The target is the Xcc1710-like domain-containing protein from Beggiatoa.

Target sequence: MMKLHLDGADNIYFVQAYDHDSVTIREKRYCDNLLVMPKRLEIWTATAFAALTIADFSLLTTWKPEVVLLGTADKLRFPPTEILSSLIQQGIGVEVMDRYAACRTFNILVAEGRDVAAALLFH

Starting minibinder: MSEKERLIKQLRELSEDPDKDFDKVVEKYDKGKISNEKFLNKLLMVGAGKDLEEFSKIYLKLKKVLESQ

Backbone model:
Amino acid sequence: MMKLHLDGADNIYFVQAYDHDSVTIREKRYCDNLLVMPKRLEIWTATAFAALTIADFSLLTTWKPEVVLLGTADKLRFPPTEILSSLIQQGIGVEVMDRYAACRTFNILVAEGRDVAAALLFH
Amino acid sequence: MSEKERLIKQLRELSEDPDKDFDKVVEKYDKGKISNEKFLNKLLMVGAGKDLEEFSKIYLKLKKVLESQ
């Protein structure tokens, strides 16, 4: 049985594994909140779901993905629409889901060649 | 058992689903109550299995099978 293989450039990010407090990407375990796209990965400035601000999304408005998957920690929560306003104003789609669904969905969309971002919160 | 049914069974075995939400989604699909696309999307939202690479591999195979019908 073959492991997931993403065709194309060898430097494409995908999530290999997760647990309650981490995700593993390119053999490195991350315990910090993350922003990830197929060719970009950064430690995210956001500290927690309850503390999200408009400014936490500024890097994503620069990256301009087709869609942002907002992984709201261990369970689905909906942020106030106003904190997403910069993404909405730039026509960037936003889908809200728990962190585990965000990891699964990110991998599938990356495998399909989509320009997707995952914004992952652990808390 | 068809290839579709085998792949769905494999995804079920990879899912941690204490509330049986995976089974509920499959039941709706088997009864013709949701489309292939809706079924695939719902499967991404249920469960929290730890073997993400294997889940993704099997999911993509299932998607290909359903799109070829």
């Amino acid at each position: 049985m073959m492991k997931l293989h993403l065709d194309g450039a060898d430097n494409i990010y995908f999530v290999q594994a997760y647990d309650h407090d981490s995700v593993t990407i390119r053999e490195k375990r991350y315990c910090d909140n993350l922003l990830v796209m197929p060719k970009r990965l950064e430690i995210w400035t956001a500290t927690a779901f309850a503390a999200l601000t408009i400014a936490d999304f500024s890097l994503l408005t620069t990256w301009k993905p087709e869609v942002v998957l907002l992984g709201t920690a261990d369970k689905l929560r909906f942020p106030p629409t106003e904190i997403l306003s910069s993404l909405i104003q730039q026509g960037i789609g936003v889908e809200v889901m728990d962190r585990y669904a965000a990891c699964r969905t990110f991998n599938i969309l990356v495998a399909e060649g989509r320009d997707v971002a995952a914004a992952l919160l652990f808390h | 058992m068809s290839e579709k049914e085998r792949l769905i069974k494999q995804l079920r075995e990879l899912s941690e689903d204490p509330d049986k939400d995976f089974d509920k989604v499959v039941e709706k699909y088997d009864k013709g109550k949701i489309s292939n696309e809706k079924f695939l999307n719902k499967l991404l939202m249920v469960g929290a299995g730890k073997d993400l690479e294997e889940f993704s591999k099997i999911y993509l195979k299932l998607k290909k099978v359903l799109e070829s019908q």

All structures and binding effects described here are predicted by computation, and none is measured in a laboratory.

## Mutant 1

What happens when the binder takes L44F, E53Q, E54D and L60D? L44 rests against target R104 and T105, and its backbone hydrogen-bonds to R104. E53 touches target Q16, L60 touches target I108, and E54 has no lasting partner.

Result: A large predicted loss, with no reliable binding pose. Aspartate beside greasy I108 is a plausible cause, as is the bulkier ring at 44.

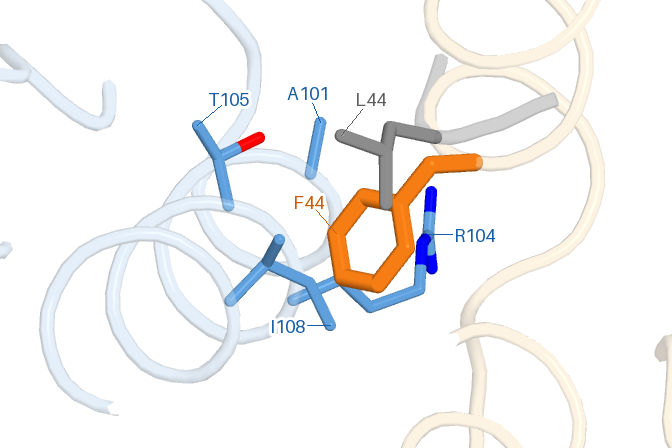
L44F, overlaid on the earlier pose, near target R104 and T105, with the old side chain gray, the new orange and target residues blue. These views use one predicted model apiece and draw its polar contacts as dashes; the text follows the consensus of the predictions, so the two can differ.

## Mutant 2

How do M45L and E54V fare? Helical M45 lies against target M97 and A101, while E54 makes no regular contact.

Result: This mutant is expected to be a weaker binder. L45 only grazes target A101 and R104, and binder L52 trades target Q16 for C103. Leucine may lack the reach of flexible methionine.

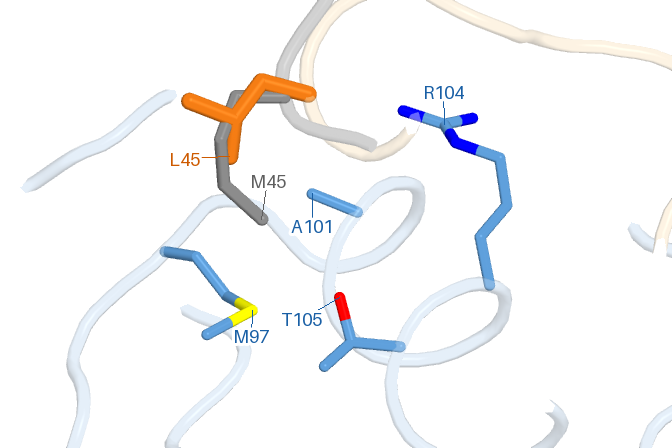
M45L beside target M97, A101 and R104.

## Mutant 3

What about S15E with F55W? S15 sits in a loop without a target partner, and F55, in the fourth helix, leans on target R104.

Result: A predicted gain makes this the incumbent. W55 still meets R104, and its broader ring may cover the arginine better. Binder S56 gains a hydrogen bond to target N107, E53 bonds to the backbone of target Q16, and L52 shifts its packing from Q16 to C103. E15 stays unengaged, making tryptophan the likelier contributor, though it is not tested alone.

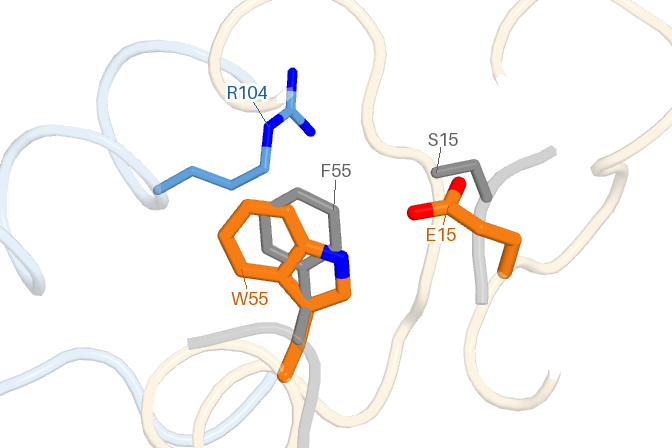
F55W and S15E, with target R104.

## Mutant 4

Do K50F and K61R make a difference? K50, in the loop before the fourth helix, pairs its backbone with that of target Y18. K61 has no steady partner.

Result: Predicted binding is about level, so the incumbent stays. F50 keeps the backbone bond and adds contact with target Y18 and D19, while R61 remains free. Extra contact need not bring a gain.

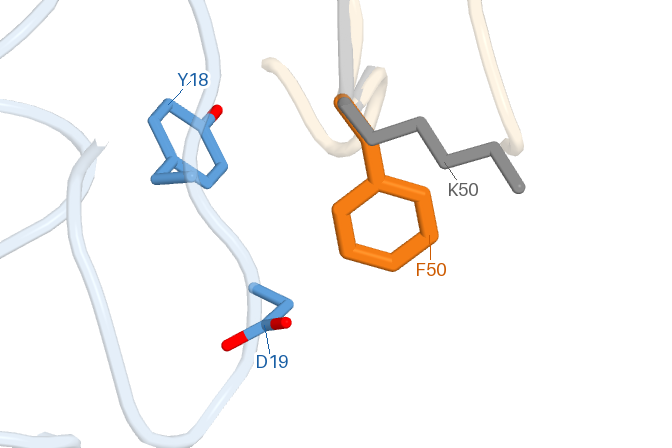
K50F beside target Y18 and D19.

## Mutant 5

What follows from L44I and D51G? L44 nestles against target R104 and T105, whereas loop residue D51 merely brushes target Q16.

Result: The mutant is expected to be a much weaker binder. I44 holds the backbone bond to R104 but loses the packing. Binder A48 gains a bond to target Y18, and L60 leaves target A111. Isoleucine, branching closer to the backbone, probably fits poorly, and glycine may loosen the loop.

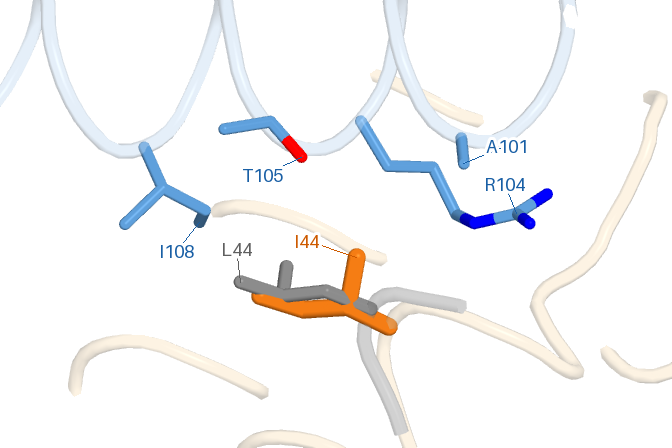
L44I near target R104 and T105.

## Mutant 6

And if L44I and D51G come with V46I and I58T? Besides the contacts of L44 and D51 just described, V46 skims target R104 and I58 has no regular partner.

Result: Again a large predicted loss. I44 retains only its backbone bond, I46 still just skims R104, and neither G51 nor T58 engages. The shared pair of changes is the likely cause.

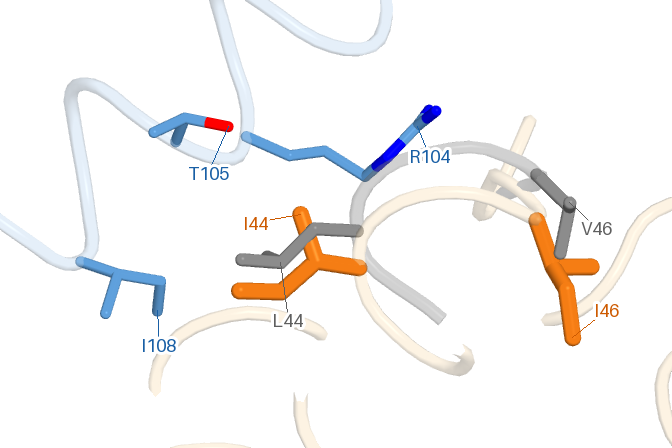
L44I and V46I near target R104, T105 and I108.

## Mutant 7

Where do L43Q, E53I, Y59M and L60V lead? L43 grazes target R104. E53 touches target F14 and Q16 and bonds to the Q16 backbone. Y59 meets target I108, and L60 covers target L6, I108 and A111.

Result: Predicted binding falls sharply. I53 adds contact with L6 but drops the backbone bond, and binder G49 loses its bond to target Y18. M59 keeps I108, which W55 now also reaches, but V60 hardly meets the surface. Lost bonds and a shorter side chain at 60 may both matter.

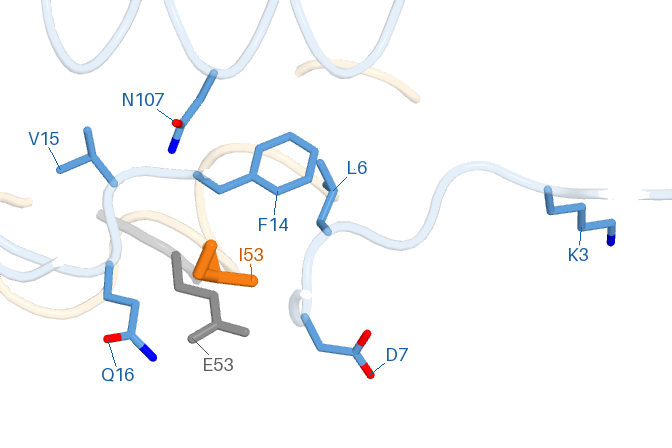
E53I among target L6, F14 and Q16.

## Mutant 8

How does the binder respond to M45I, E53K, K57E and Y59F? M45 touches target A101, E53 engages target F14 and Q16, K57 lies on target L6, and Y59 on target I108.

Result: A weaker binder is expected. I45 gives up A101, though its backbone bonds to target R104. K53 turns toward target L6 and D7 while keeping the Q16 backbone bond, and E57 and F59 retain their partners. As with M45L, lost methionine packing may contribute.

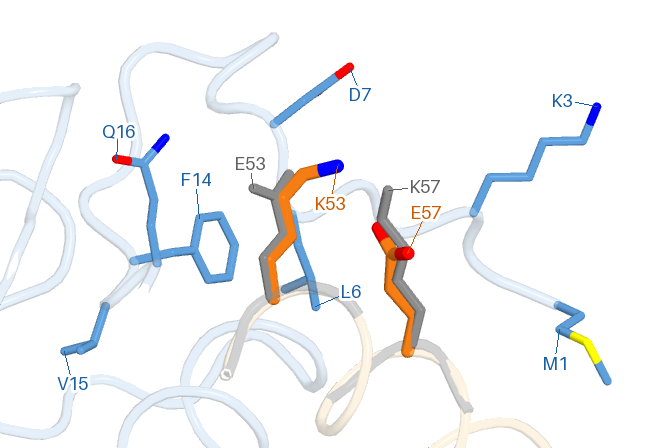
E53K and K57E near target L6, D7, F14 and Q16.

## Mutant 9

What is the effect of L43K, G47L, L60F and K61T? Loop residue G47 hydrogen-bonds through its backbone to target R104, which L43 brushes. L60 sits on target L6, I108 and A111, and K61 is unengaged.

Result: A large predicted loss, and the binder cannot be placed with confidence. Added bulk at 47 or 60 could obstruct a close fit.

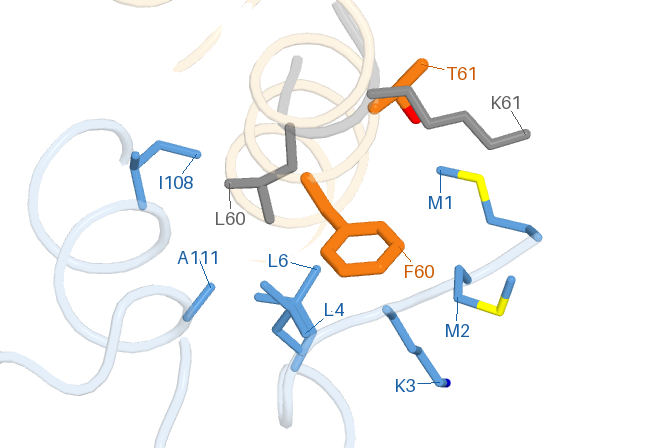
L60F and K61T, superimposed on the earlier pose, near target L6, I108 and A111.

## Mutant 10

What do G47Y, K57E and L60F bring? G47 bonds to target R104, K57 touches target L6, and L60 spans target L6, I108 and A111.

Result: This one is expected to bind far more weakly. Y47 keeps the bond and lies against R104, but E57 and F60 both disengage, and binder S56 loses its bond to target N107. Phenylalanine seems a poor match for leucine's place, perhaps displacing the helix.

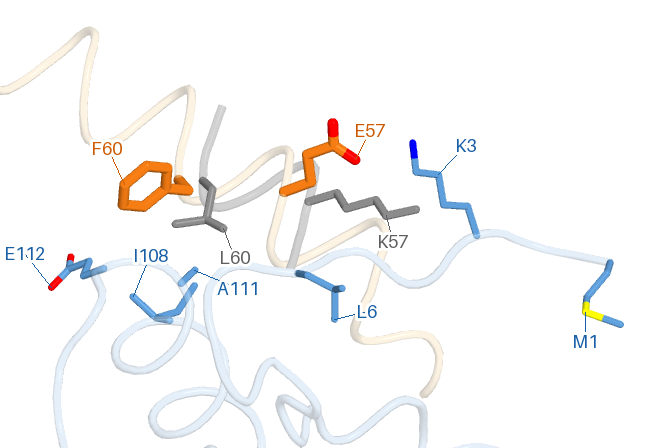
L60F and K57E with target L6, I108 and A111.

## Mutant 11

What comes of L44N, K50E, L52M and K63P? L44 holds target R104 and T105, and K50 bonds to target Y18. L52 sits among target V15, Y18, C103, R104 and N107 and bonds to the Q16 backbone. K63 forms a salt bridge with target E112.

Result: The predicted loss is large, and no dependable pose emerges. Proline removes the bridging charge and tends to break helices, while asparagine makes a hydrophobic contact polar. Any of the changes could share the blame.

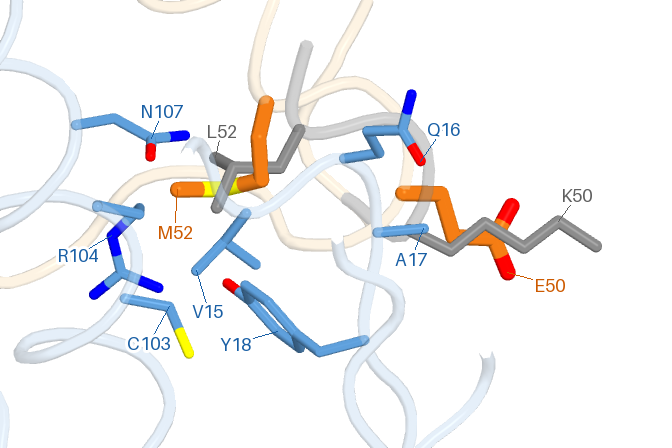
L52M and K50E near target V15, Q16, Y18, C103 and R104.

## Mutant 12

How do S56F and Y59A perform together? S56 hydrogen-bonds to target N107, and Y59 rests on target I108.

Result: A predicted loss. F56 spreads over target F14, N107, I108 and A111 but cannot make serine's bond, and A59 scarcely reaches I108. Binder L52 and E53 both lose their backbone bonds to target Q16. The new packing apparently does not repay these losses.

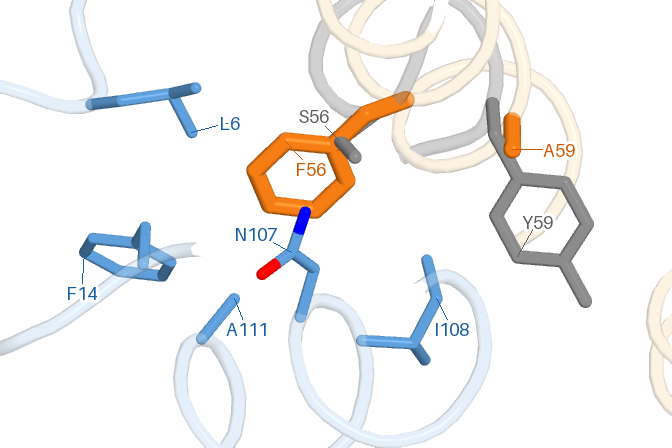
S56F and Y59A near target F14, N107, I108 and A111.

## Mutant 13

What if the binder carries D19N, K38Q, A48R and G49A? Its D19 and K38 have no steady target contact. In the loop, A48 lightly touches target Y18 and R104, and the G49 backbone bonds to Y18.

Result: The mutant is expected to be a stronger binder and becomes the incumbent, carrying all four changes forward. The contacts are essentially unaltered and do not explain the gain. Alanine may stiffen the loop, but that is conjecture.

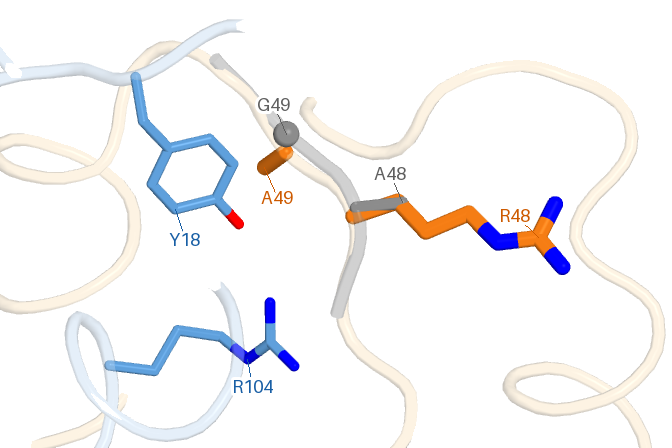
G49A and A48R beside target Y18 and R104.

## Mutant 14

Which way do D30N, K50M and E53R move the prediction? D30 has no target partner, and K50 bonds to the backbone of target Y18. E53 touches target L6, F14 and Q16, with a backbone bond to Q16.

Result: A predicted gain, giving a new incumbent. M50 keeps its bond and also lies on Y18, while R53 retains only its packing on Q16. Binder L44 and M45 regain target T105 and M97, respectively. Better seating of their helix may help. The Y18 contact is an uncertain explanation, since F50 also makes it without a gain.

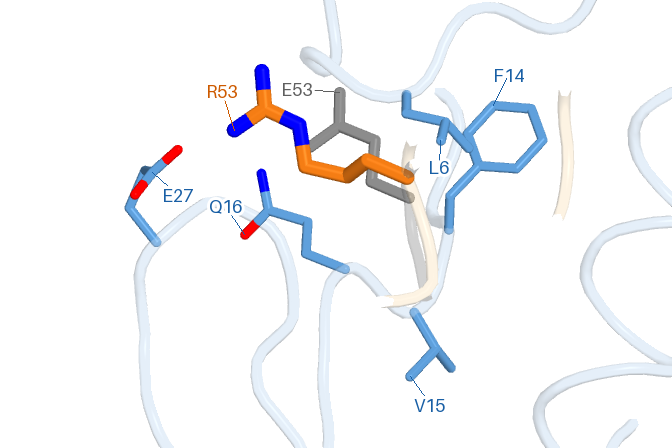
E53R near target L6, F14, Q16 and E27.

## Mutant 15

What happens with A49F, M50W, E54V and W55D? A49 and M50 both bond to target Y18, which M50 also lies against. E54 is free, and W55 covers target R104.

Result: A much weaker binder is expected, with no trustworthy pose. Aspartate might in principle pair with R104, but it removes the ring's broad surface. The large aromatics may also crowd the loop.

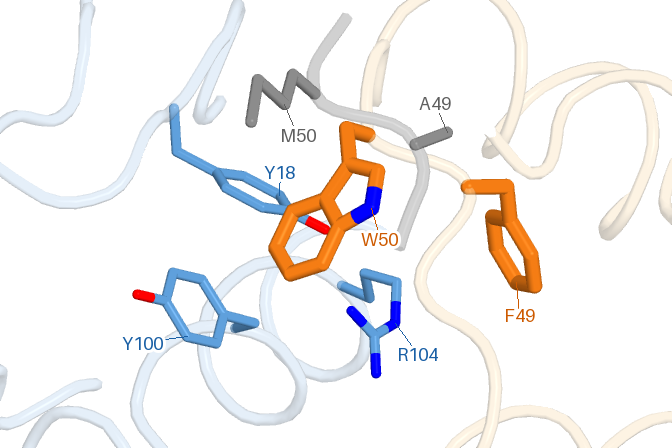
M50W and A49F near target Y18, Y100 and R104.

## Mutant 16

How do D21E, L44I, D51N and L52I compare with the incumbent? D21 is unengaged, L44 meets target R104 and T105, and D51 brushes target Q16 and A17. L52 fits among target V15, Y18, C103 and R104.

Result: A large predicted loss. I44 shifts its packing to target A101. I52 keeps its backbone bond to Q16 and touches A17 and Y18, but leaves V15, C103 and R104. Binder M45 also loses target M97. Both positions seem to prefer leucine's shape, although neither change is isolated.

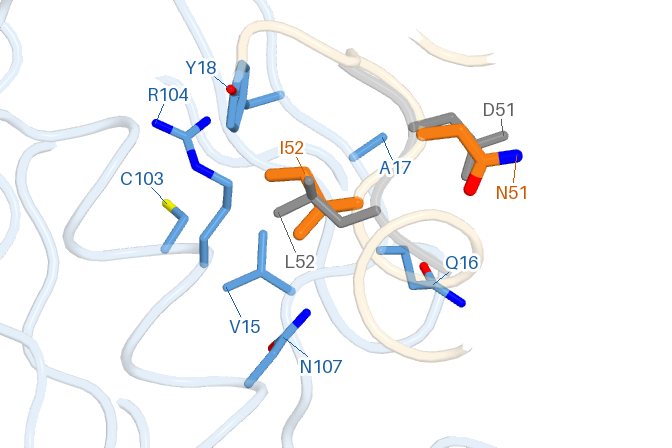
L52I and D51N among target V15, A17, Y18, C103 and R104.

## Mutant 17

What do M50I and K63S do? M50 lies on target Y18 and bonds to its backbone, while K63 touches target E112 and forms a salt bridge with it.

Result: A weaker binder is predicted. I50 keeps only the backbone bond, and S63 loses E112 altogether. Serine is short and uncharged, so the missing salt bridge probably contributes.

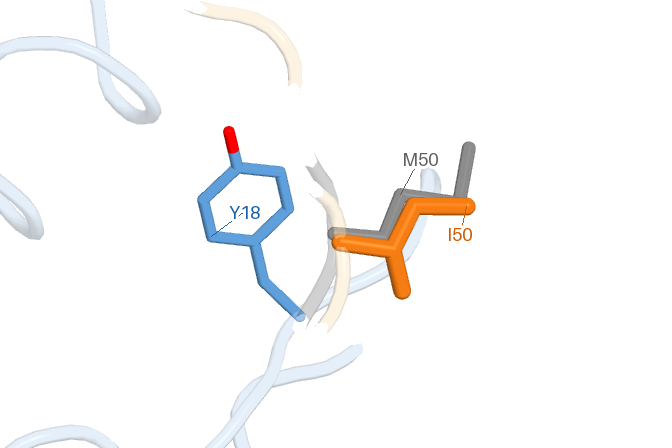
M50I beside target Y18.

## What this target wants

The best design is mutant 14, which has a confidently modelled interface and a large predicted gain over the start. It combines S15E, D19N, D30N, K38Q, A48R, G49A, K50M, E53R and F55W.

Final sequence: MSEKERLIKQLRELEEDPNKDFDKVVEKYNKGKISNEQFLNKLLMVGRAMDLREWSKIYLKLKKVLESQ

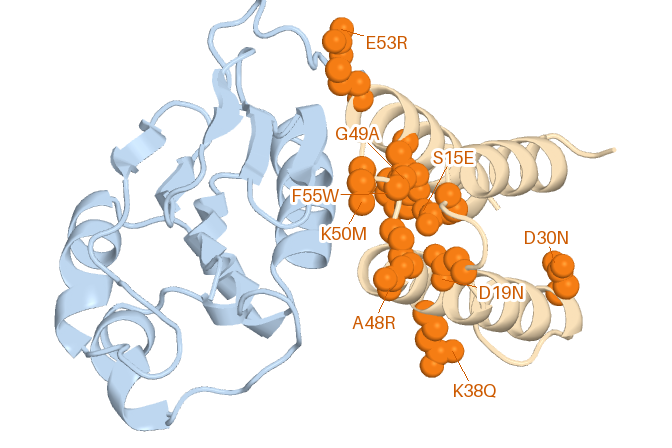
The final complex, with the target pale blue, the binder pale orange and side chains that differ from the start as orange spheres.

The predictions favor a binder that surrounds target R104, with leucine at 44 and 52, tryptophan at 55 and backbone bonds from 44 and 47. Methionine at 45 reaches target M97 and A101. Backbone bonds from binder 49, 50 and 52 hold the target strand at Y18 and Q16, supported by methionine at 50 and arginine at 53. Along the fourth helix, the favored choices are serine at 56 for target N107, tyrosine at 59 and leucine at 60 for the hydrophobic patch around target I108, and lysine at 63 for target E112.

Because changes come in groups, these single-position preferences are inferences. The predictions argue against isoleucine at 44, 45 or 52, bulky residues at 47 or 49, aspartate at 55, a smaller, charged or aromatic replacement for L60, and giving up the positive charge at 63.